# Substitutions in an antibody Fv against a MarR family regulator

The starting design was an antibody Fv modeled against a MarR family transcriptional regulator from Burkholderiaceae. All structures and binding effects described here were computed, not measured.

Target sequence: MSLYHENFVWPLDMPGLKKLVLCYVAREARLQSSEAELTIREIAFRCGVSDSAVRTYLKELEQDGHITRLVGPGKTVVYRVNLGEAACSA

Starting design: VH: QVQLVQSGAEVKKPGSSVKVSCKASGYTFTDYDMEWVRQAPGQGLEWMGIIEPQDGDTRYNQRFKGRVTITADESTSTAYMELSSLRSEDTAVYYCARVNSDLSNALDLWGQGTLVTVSS VL: DIVMTQTPLSLSVTPGQPASISCRSSQSLSSELSKDTLHWYLQKPGQSPQLLIYEVSKRASGVPDRFSGSGSGTDFTLKISRVEAEDVGVYYCMQTLREPMTFGQGTKLEIK

In silico complex, binder last:
């Protein structure tokens, strides 16, 4: 759990449910690695949105440079939270 | 026996489309994701995209997005890759490969490859 | 995209001698939560690629123990302690940490 990462999310300008998803991912990130291992179902349950909406928001957040999708162990996904570097999409 | 069997070689004209099939046997099709990888003559390997049969999700290498469509038919245990607007530089061997998530997404099973030749 | 660079691109080895192939990634493949997402494949002449080493250092089923892998971060190595004639082909490293998945250019191993 990382309040450090979460604190970087609050000032971002984005739709409320998308921001909520990013806040949750950031909160679950490990402090040193910025990595969170999460499932769509976990995010959907915690944020109170559908699995489909979570998938859409995560793709948008990755496209905008706020997270990087990494391969997780087994059938899981690891999200790396990008702090302050979101403006560089290359 | 565990195997991926691909459709036969094709000769295509520029501007046309090709659809390559990959039939899985000997394992539960939906337990593994499927990737497509191509190899131009005398060249290396290039990742094209992936399908997750359980979720129906597809993701593509950006250099092919818009021209490549990957699909799967669970009832026949068959994956498909369709490449549209073919160019001569699309001449390559196209492979399907099974993703093993227990091996950190290593490709532990490969089809025999399908040669697609694009010539006028 | 993570660029994978192999050296050498071609290698000619006397049977029984060791061989070493380097693979370097443009970005670190280190991850706290992801496993070692660097794999090696061998494509023998006229064949499909086959998995040789997964997770940096683990041999795939049926792969002889003369093959070993090592490395971390951005630098990875495949070693063959004693090259045999059946080892001829093109060796590829592959990263599976981040899409698009990418391969090295390949290293052609020949017997001299």
């Amino acid at each position: 759990m990382s309040l450090y990462h979460e604190n970087f999310v609050w000032p971002l300008d984005m739709p409320g449910l998308k921001k909520l998803v990013l806040c949750y991912v950031a909160r679950e990130a490990r402090l040193q690695s910025s990595e969170a291992e999460l499932t769509i179902r976990e995010i959907a349950f915690r944020c109170g949105v559908s699995d489909s909406a979570v998938r859409t928001y995560l793709k948008e957040l990755e496209q905008d440079g706020h997270i990087t999708r990494l391969v997780g162990p087994g059938k899981t996904v690891v999200y790396r939270v990008n702090l302050g570097e979101a403006a560089c999409s290359a | 026996q565990v195997q991926l069997v691909q459709s036969g070689a094709e000769v295509k004209k520029p501007g046309s489309s090709v659809k390559v099939s990959c039939k899985a046997s000997g394992y539960t099709f939906t337990d593994y994701d499927m990737e497509w990888v191509r190899q131009a003559p005398g060249q290396g390997l290039e990742w094209m995209g992936i399908i997750e049969p359980q979720d129906g999700d597809t993701r593509y290498n950006q250099r092919f997005k818009g021209r490549v469509t990957i699909t799967a038919d669970e009832s026949t245990s068959t994956a498909y890759m369709e490449l549209s607007s073919l160019r001569s530089e699309d001449t390559a061997v196209y492979y399907c490969a099974r993703v093993n998530s227990d091996l950190s997404n290593a490709l532990d099973l490969w089809g025999q490859g399908t040669l697609v030749t694009v010539s006028s | 995209d993570i660029v994978m660079t192999q050296t050498p691109l071609s290698l000619s080895v006397t049977p029984g001698q060791p061989a070493s192939i380097s693979c370097r990634s443009s970005q670190s493949l280190s991850s706290e939560l992801s496993k070692d997402t660097l794999h090696w494949y061998l494509q023998k002449p006229g064949q499909s690629p086959q998995l040789l080493i997964y997770e940096v250092s683990k041999r795939a089923s049926g792969v002889p123990d003369r093959f070993s892998g090592s490395g971390s971060g951005t630098d990875f190595t495949l070693k063959i302690s004693r090259v045999e004639a059946e080892d001829v082909g093109v060796y590829y490293c592959m990263q599976t940490l981040r899409e698009p998945m990418t391969f090295g250019q390949g290293t052609k191993l020949e017997i001299k």

Numbering is sequential along each chain and follows no antibody scheme. Binder residues are labeled heavy or light; all others belong to the target.

The light chain lay against the target's strands, with CDR-L1 around Glu35 and CDR-L3 along Thr68 to Val71. The heavy chain reached the loop bearing Gly74 and Lys75, and its acidic CDR-H2 formed salt bridges with Arg55, Lys59 and Arg69. Each trial modified the incumbent, the best design up to that point.

## Trial 1: light serine 31 to isoleucine and leucine 97 to isoleucine

Light Ser31 hydrogen-bonded to Glu35, while light Leu97 rested on Leu70 and paired backbones with Val71. Carrying both isoleucines, the binder was predicted to bind less well than the incumbent. No reliable pose emerged, but isoleucine has no hydroxyl to offer Glu35, which may have contributed.

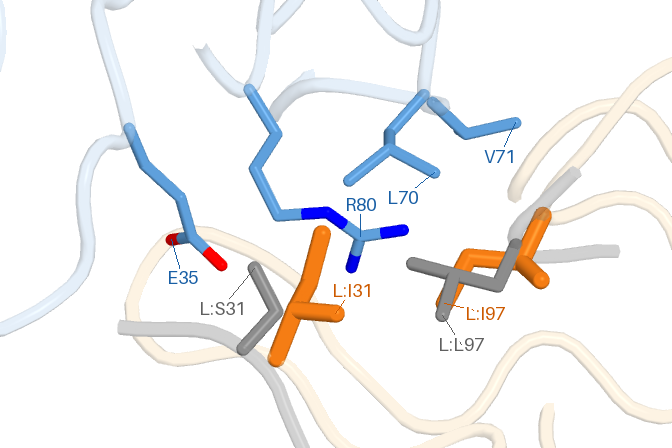
Light Ile31 and Ile97 (orange) replace the old side chains (gray) near target Glu35, Leu70 and Val71 (blue). In every panel, a dashed line is a polar contact in that particular model; the discussion ignores those that don't recur across predictions.

## Trial 2: light leucine 33 to arginine, leucine 97 to tyrosine and arginine 98 to lysine

Light Leu33 nestled among Glu35, Ala36, Glu37 and Val78; light Leu97 and light Arg98 both touched Leu70. The predicted result was binding far weaker than the incumbent's. The complex was uncertain, though burying a charge beside Val78 could have been costly.

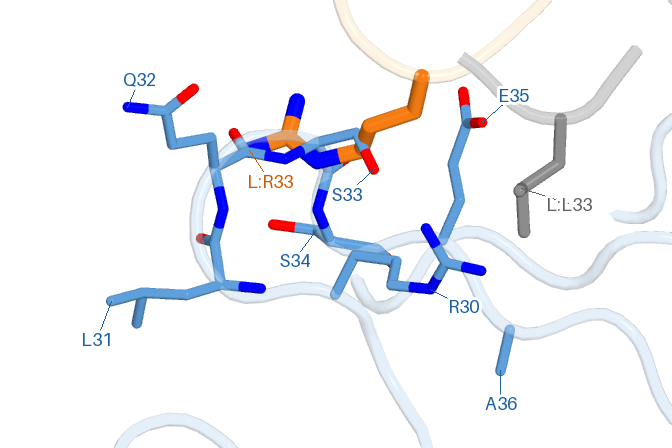
Light leucine 33 to arginine is overlaid on the earlier pose near target Arg30 and Glu35.

## Trial 3: heavy asparagine 105 to phenylalanine; light serine 34 to methionine

Heavy Asn105 lay against Val71, whose backbone hydrogen-bonded to light Ser34. With the incumbent as the baseline, the pair lowered predicted affinity. Both side chains became larger and nonpolar, but without a dependable pose the cause remained unresolved.

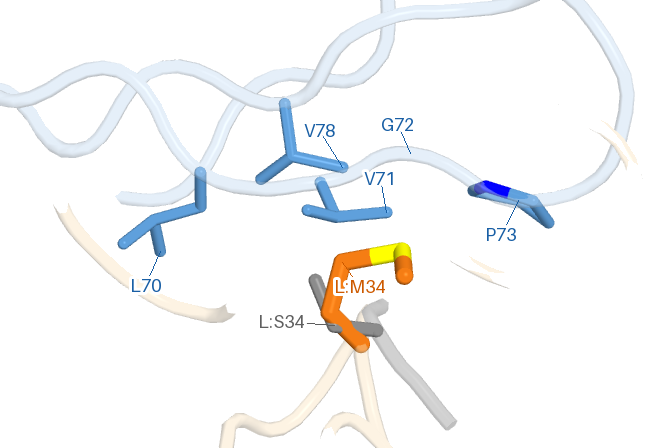
Light serine 34 to methionine is shown beside target Leu70, Val71 and Val78.

## Trial 4: heavy aspartate 31 to asparagine and asparagine 105 to aspartate; light leucine 33 to glutamine

Heavy Asp31 made a backbone hydrogen bond to Lys75, heavy Asn105 touched Val71, and light Leu33 reached Val78. Modeling suggested that the substituted binder lost much of its affinity. It could not be placed confidently; a polar amide may have suited Val78 poorly.

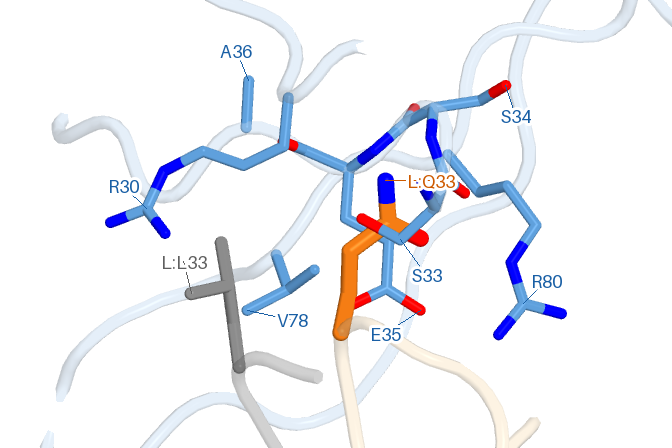
Light leucine 33 to glutamine is overlaid on the earlier pose near target Glu35 and Val78.

## Trial 5: heavy aspartate 102 to glutamate; light serine 31 to histidine and glutamate 32 to histidine

Heavy Asp102 grazed Gly74, light Ser31 bonded to Glu35, and light Glu32 engaged Arg30, Ser33 and Glu35. With these substitutions, predicted binding was impaired relative to the incumbent. The new contacts were uncertain, but removing the charge facing Arg30 plausibly mattered.

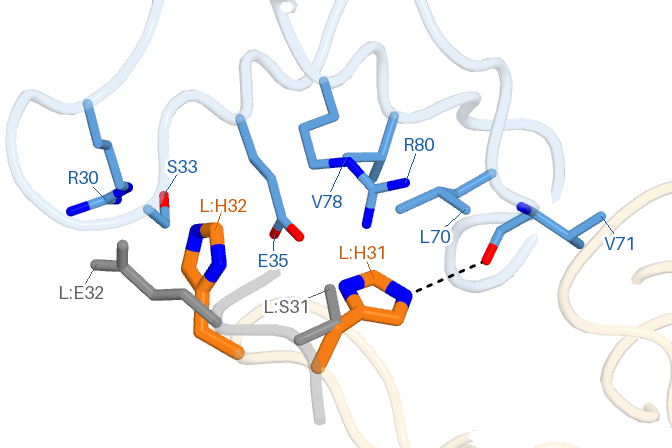
The histidines substituted at light 31 and 32 appear with target Arg30, Ser33 and Glu35.

## Trial 6: light leucine 97 to phenylalanine and glutamate 99 to isoleucine

Light Leu97 contacted Leu70, and light Glu99 formed a salt bridge with Arg69. The prediction was weaker binding than the incumbent's. No trustworthy pose was obtained, although isoleucine's inability to balance Arg69 offered one explanation.

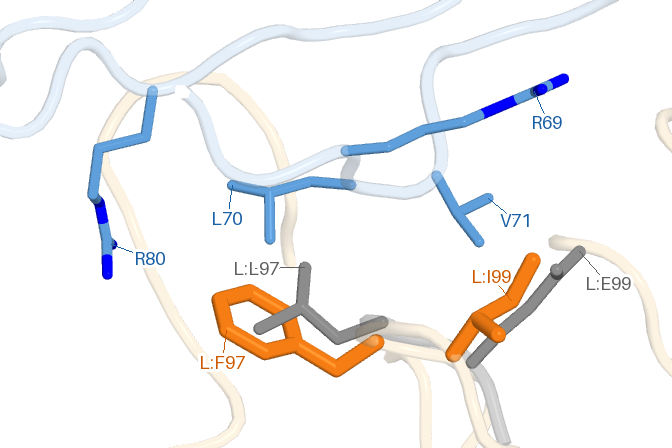
The substituted light Phe97 and Ile99 appear with target Arg69, Leu70 and Val71.

## Trial 7: light serine 30 to glutamate and glutamate 99 to leucine

Light Ser30 bonded to Arg80 through its backbone, and light Glu99 paired with Arg69. Against the incumbent, these substitutions reduced computed affinity. The pose was unresolved; since backbone bonds can survive substitution, the missing salt bridge seemed the likelier cause.

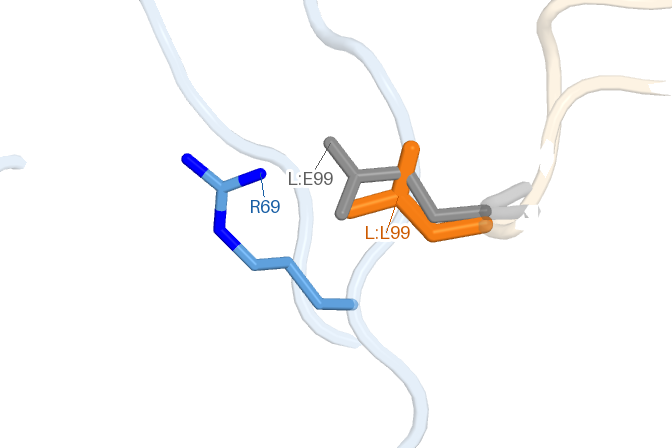
Light glutamate 99 to leucine is overlaid on the earlier pose beside target Arg69.

## Trial 8: heavy glutamine 54 to serine; light leucine 97 to valine

Heavy Gln54 only brushed Lys75, whereas light Leu97 sat against Leu70. Modeling suggested that the binder lost affinity upon shortening both. No firm placement resulted, but the β-branched valine may have fitted Leu70 less well.

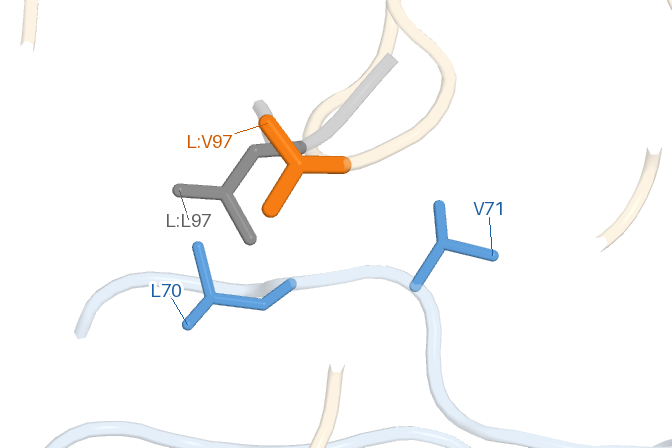
Light leucine 97 to valine is shown with target Leu70 and Val71.

## Trial 9: light glutamate 32 to aspartate and glutamate 99 to glutamine

These glutamates formed salt bridges with Arg30 and Arg69, respectively. Carrying both substitutions, the binder was greatly impaired in predicted binding. The geometry was uncertain, but even conservative changes can disrupt ion pairs, here perhaps by shortening one side chain and neutralizing the other.

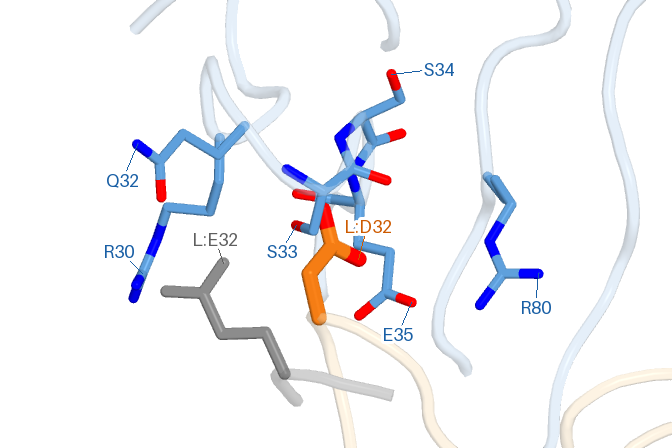
Light glutamate 32 to aspartate is overlaid on the earlier pose near target Arg30 and Ser33.

## Trial 10: heavy aspartate 55 to glutamate; light arginine 98 to serine

Heavy Asp55 paired with Arg55, and light Arg98 lay across Thr68 and Leu70. Binding was predicted to weaken, leaving the starting design as the incumbent. No reliable structure emerged, though serine may have been too short to cover Thr68.

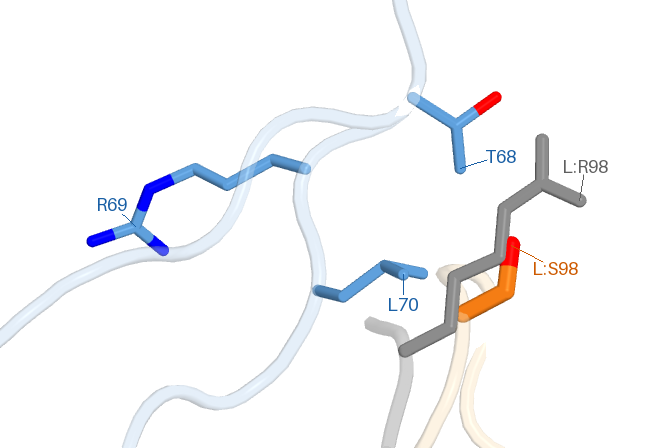
Light arginine 98 to serine is shown with target Thr68, Arg69 and Leu70.

## Trial 11: heavy glutamate 52 to aspartate; light serine 30 to glutamate and serine 34 to leucine

Heavy Glu52 paired with Arg69, light Ser30 bonded to Arg80, and light Ser34 bonded to the Val71 backbone. With the incumbent as the baseline, the substitutions raised predicted affinity, and all three were carried forward.

Heavy Asp52 now formed a salt bridge with Lys75, light Leu34 packed against Leu70, Gly72 and Val78, and light Glu30 kept the backbone bond. Nearby, heavy Ser101 shifted from Gly74 to Pro73, heavy Asn105 bonded to the Gly72 backbone, light Glu99 met Val71, and heavy Asp31 released Lys75. Added hydrophobic burial and the new ion pair probably helped, although no substitution was tested alone.

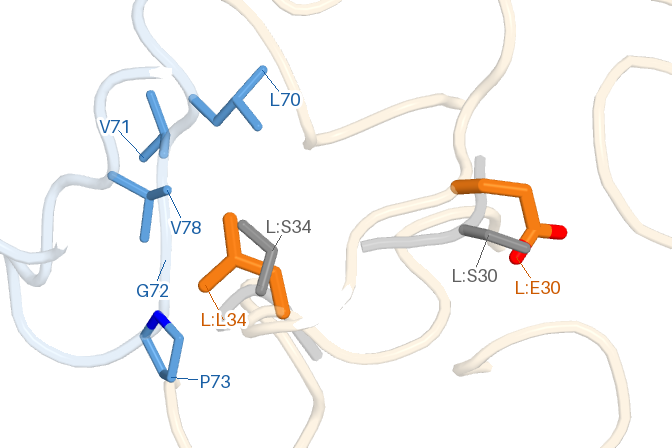
The substituted light Leu34 and Glu30 appear with target Leu70, Gly72 and Val78.

## Trial 12: heavy aspartate 33 to lysine; light arginine 98 to lysine

Heavy Asp33 scarcely reached Lys75, and light Arg98 touched Thr68 and Leu70. Modeling suggested a large gain in affinity, and the variant became the incumbent.

Heavy Lys33 lay against Gly74 and hydrogen-bonded to its backbone, while light Lys98 retained only Thr68. Glycine leaves its backbone accessible to a long hydrogen-bond donor, which may explain the gain, though the two substitutions were not separated.

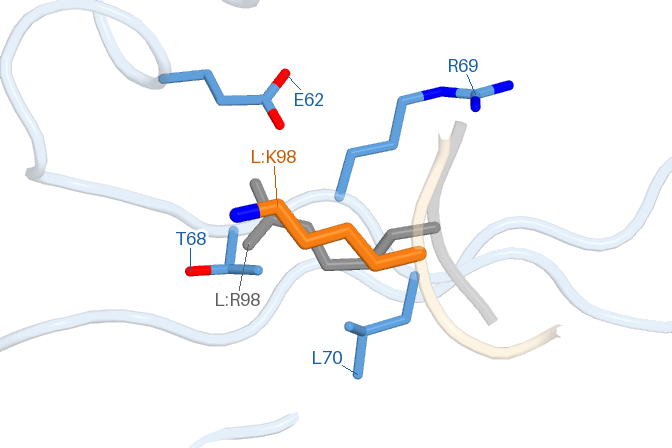
Light arginine 98 to lysine is shown with target Glu62, Thr68 and Leu70.

## Trial 13: heavy aspartate 55 to alanine; light leucine 33 to glycine

In the new incumbent, heavy Asp55 paired with Lys75, and light Leu33 contacted Glu35 and Val78. Carrying both truncations, the binder was predicted to bind far more weakly. Its placement was uncertain, but it had presumably forfeited both a salt bridge and nonpolar packing.

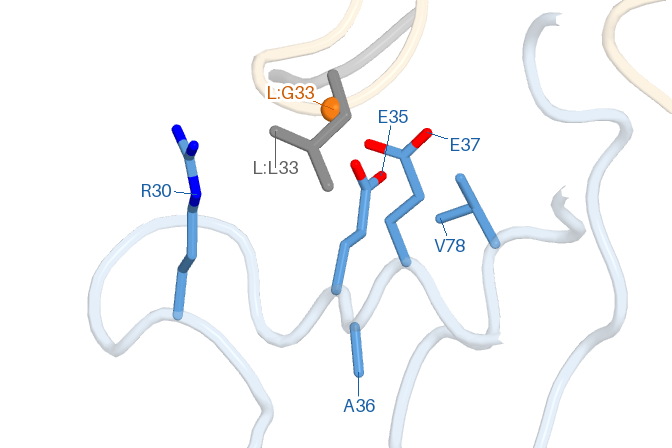
Light leucine 33 to glycine is shown with target Glu35 and Val78.

## Trial 14: heavy aspartate 52 to asparagine and aspartate 55 to glutamate; light methionine 101 to aspartate

Both heavy-chain aspartates paired with Lys75, and light Met101 rested on Val71. The computed result was binding far below the incumbent's. No pose was convincing; less negative charge around Lys75 and a carboxylate beside the nonpolar Val71 were both plausible penalties.

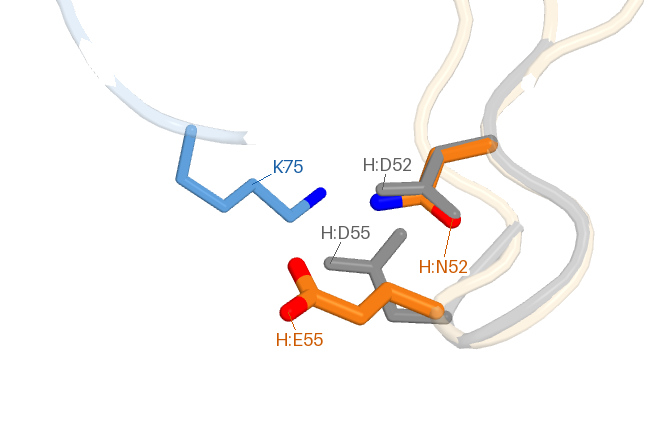
The substituted heavy Asn52 and Glu55 are overlaid on the earlier pose beside target Lys75.

## Trial 15: heavy lysine 33 to aspartate and aspartate 52 to glutamate; light threonine 96 to alanine

Heavy Lys33 held Gly74, heavy Asp52 paired with Lys75, and light Thr96 skimmed Val71. Relative to the incumbent, the substitutions sharply lowered predicted affinity.

Heavy Asp33 took up Lys75, but heavy Asp55 lost it and heavy Glu52 found no steady partner. Heavy Ser101 regained Gly74, and light Ala96 remained marginal. The new salt bridge apparently could not replace the earlier hold on the loop.

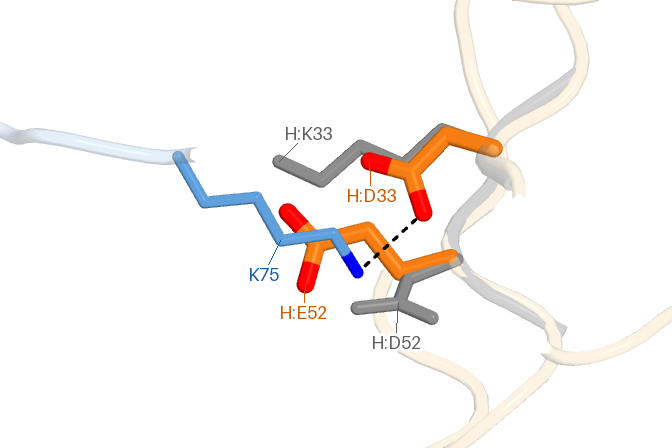
Heavy lysine 33 to aspartate and aspartate 52 to glutamate appear near target Lys75, with the old binder overlaid on the new pose.

## Trial 16: light leucine 33 to valine and leucine 34 to isoleucine

Light Leu33 touched Glu35 and Val78, and light Leu34 covered Leu70, Gly72 and Val78. Modeling suggested that the binder roughly retained its affinity, and the incumbent was kept.

Light Val33 preserved the Val78 contact and the backbone bond to Glu35, while light Ile34 added Val71. Light Glu32 came near the like-charged Glu35, and heavy Lys33 stopped packing against Gly74. These small gains and losses may have canceled.

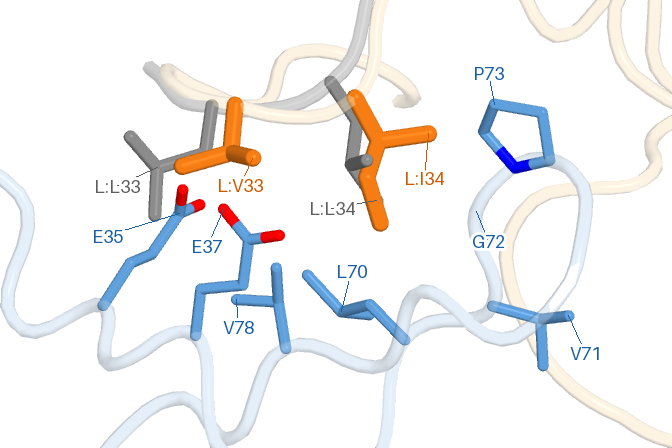
The substituted light Val33 and Ile34 appear with target Glu35, Leu70 and Val78.

## Trial 17: heavy aspartate 55 to tyrosine; light leucine 97 to phenylalanine

Heavy Asp55 paired with Lys75, and light Leu97 engaged Leu70 and the Val71 backbone. Carrying both aromatics, the binder was severely impaired in predicted binding relative to the incumbent.

Light Phe97 kept the leucine's contacts, but heavy Tyr55 lay against Arg55. Heavy Asp52 lost Lys75, and heavy Lys33 left Gly74 and approached the like-charged Arg69. Releasing the loop probably outweighed new salt bridges from heavy Asp57 to Arg55 and heavy Arg59 to Glu62.

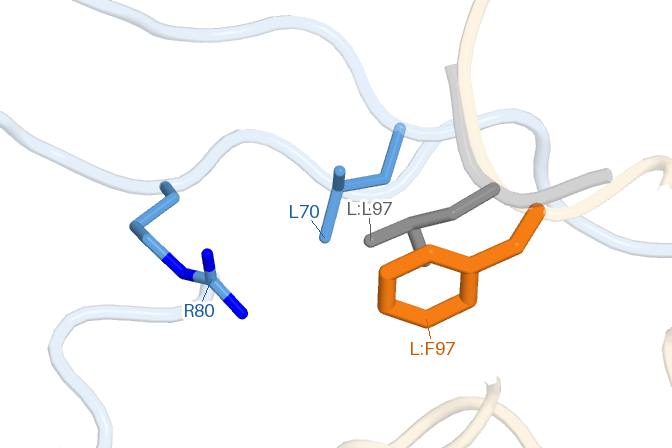
Light leucine 97 to phenylalanine is shown with target Leu70 and Arg80.

## The best design and what the predictions favored

The trial 12 variant ranked highest, with predicted binding far better than the starting design's. It differed by heavy Lys33 and Asp52 and light Glu30, Leu34 and Lys98.

Final design: VH: QVQLVQSGAEVKKPGSSVKVSCKASGYTFTDYKMEWVRQAPGQGLEWMGIIDPQDGDTRYNQRFKGRVTITADESTSTAYMELSSLRSEDTAVYYCARVNSDLSNALDLWGQGTLVTVSS VL: DIVMTQTPLSLSVTPGQPASISCRSSQSLESELLKDTLHWYLQKPGQSPQLLIYEVSKRASGVPDRFSGSGSGTDFTLKISRVEAEDVGVYYCMQTLKEPMTFGQGTKLEIK

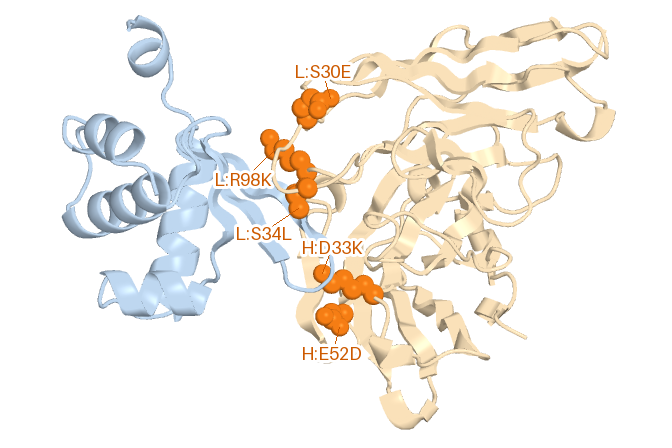
The final complex shows the target in pale blue, the binder in pale orange and the substituted side chains as orange spheres.

Because substitutions were always combined, preferences at single positions remain inferences. Along the target's strands, the predictions favored branched aliphatic residues at light 33 and 34 against Val78 and Leu70, leucine at light 97, and backbone hydrogen bonds to Glu35 and Val71. Around this core they favored light Glu32 and light Glu99 opposite Arg30 and Arg69, light Ser31 beside Glu35, a long side chain at light 98 over Thr68, and nonpolar light Met101 on Val71. At the target's loop, they favored heavy Lys33 reaching the Gly74 backbone and aspartates at heavy 52 and 55 sharing Lys75.

The predictions argued against polar residues or glycine at light 33, aromatic or β-branched residues at light 97, and neutralizing or resizing the acidic side chains that formed the final salt bridges.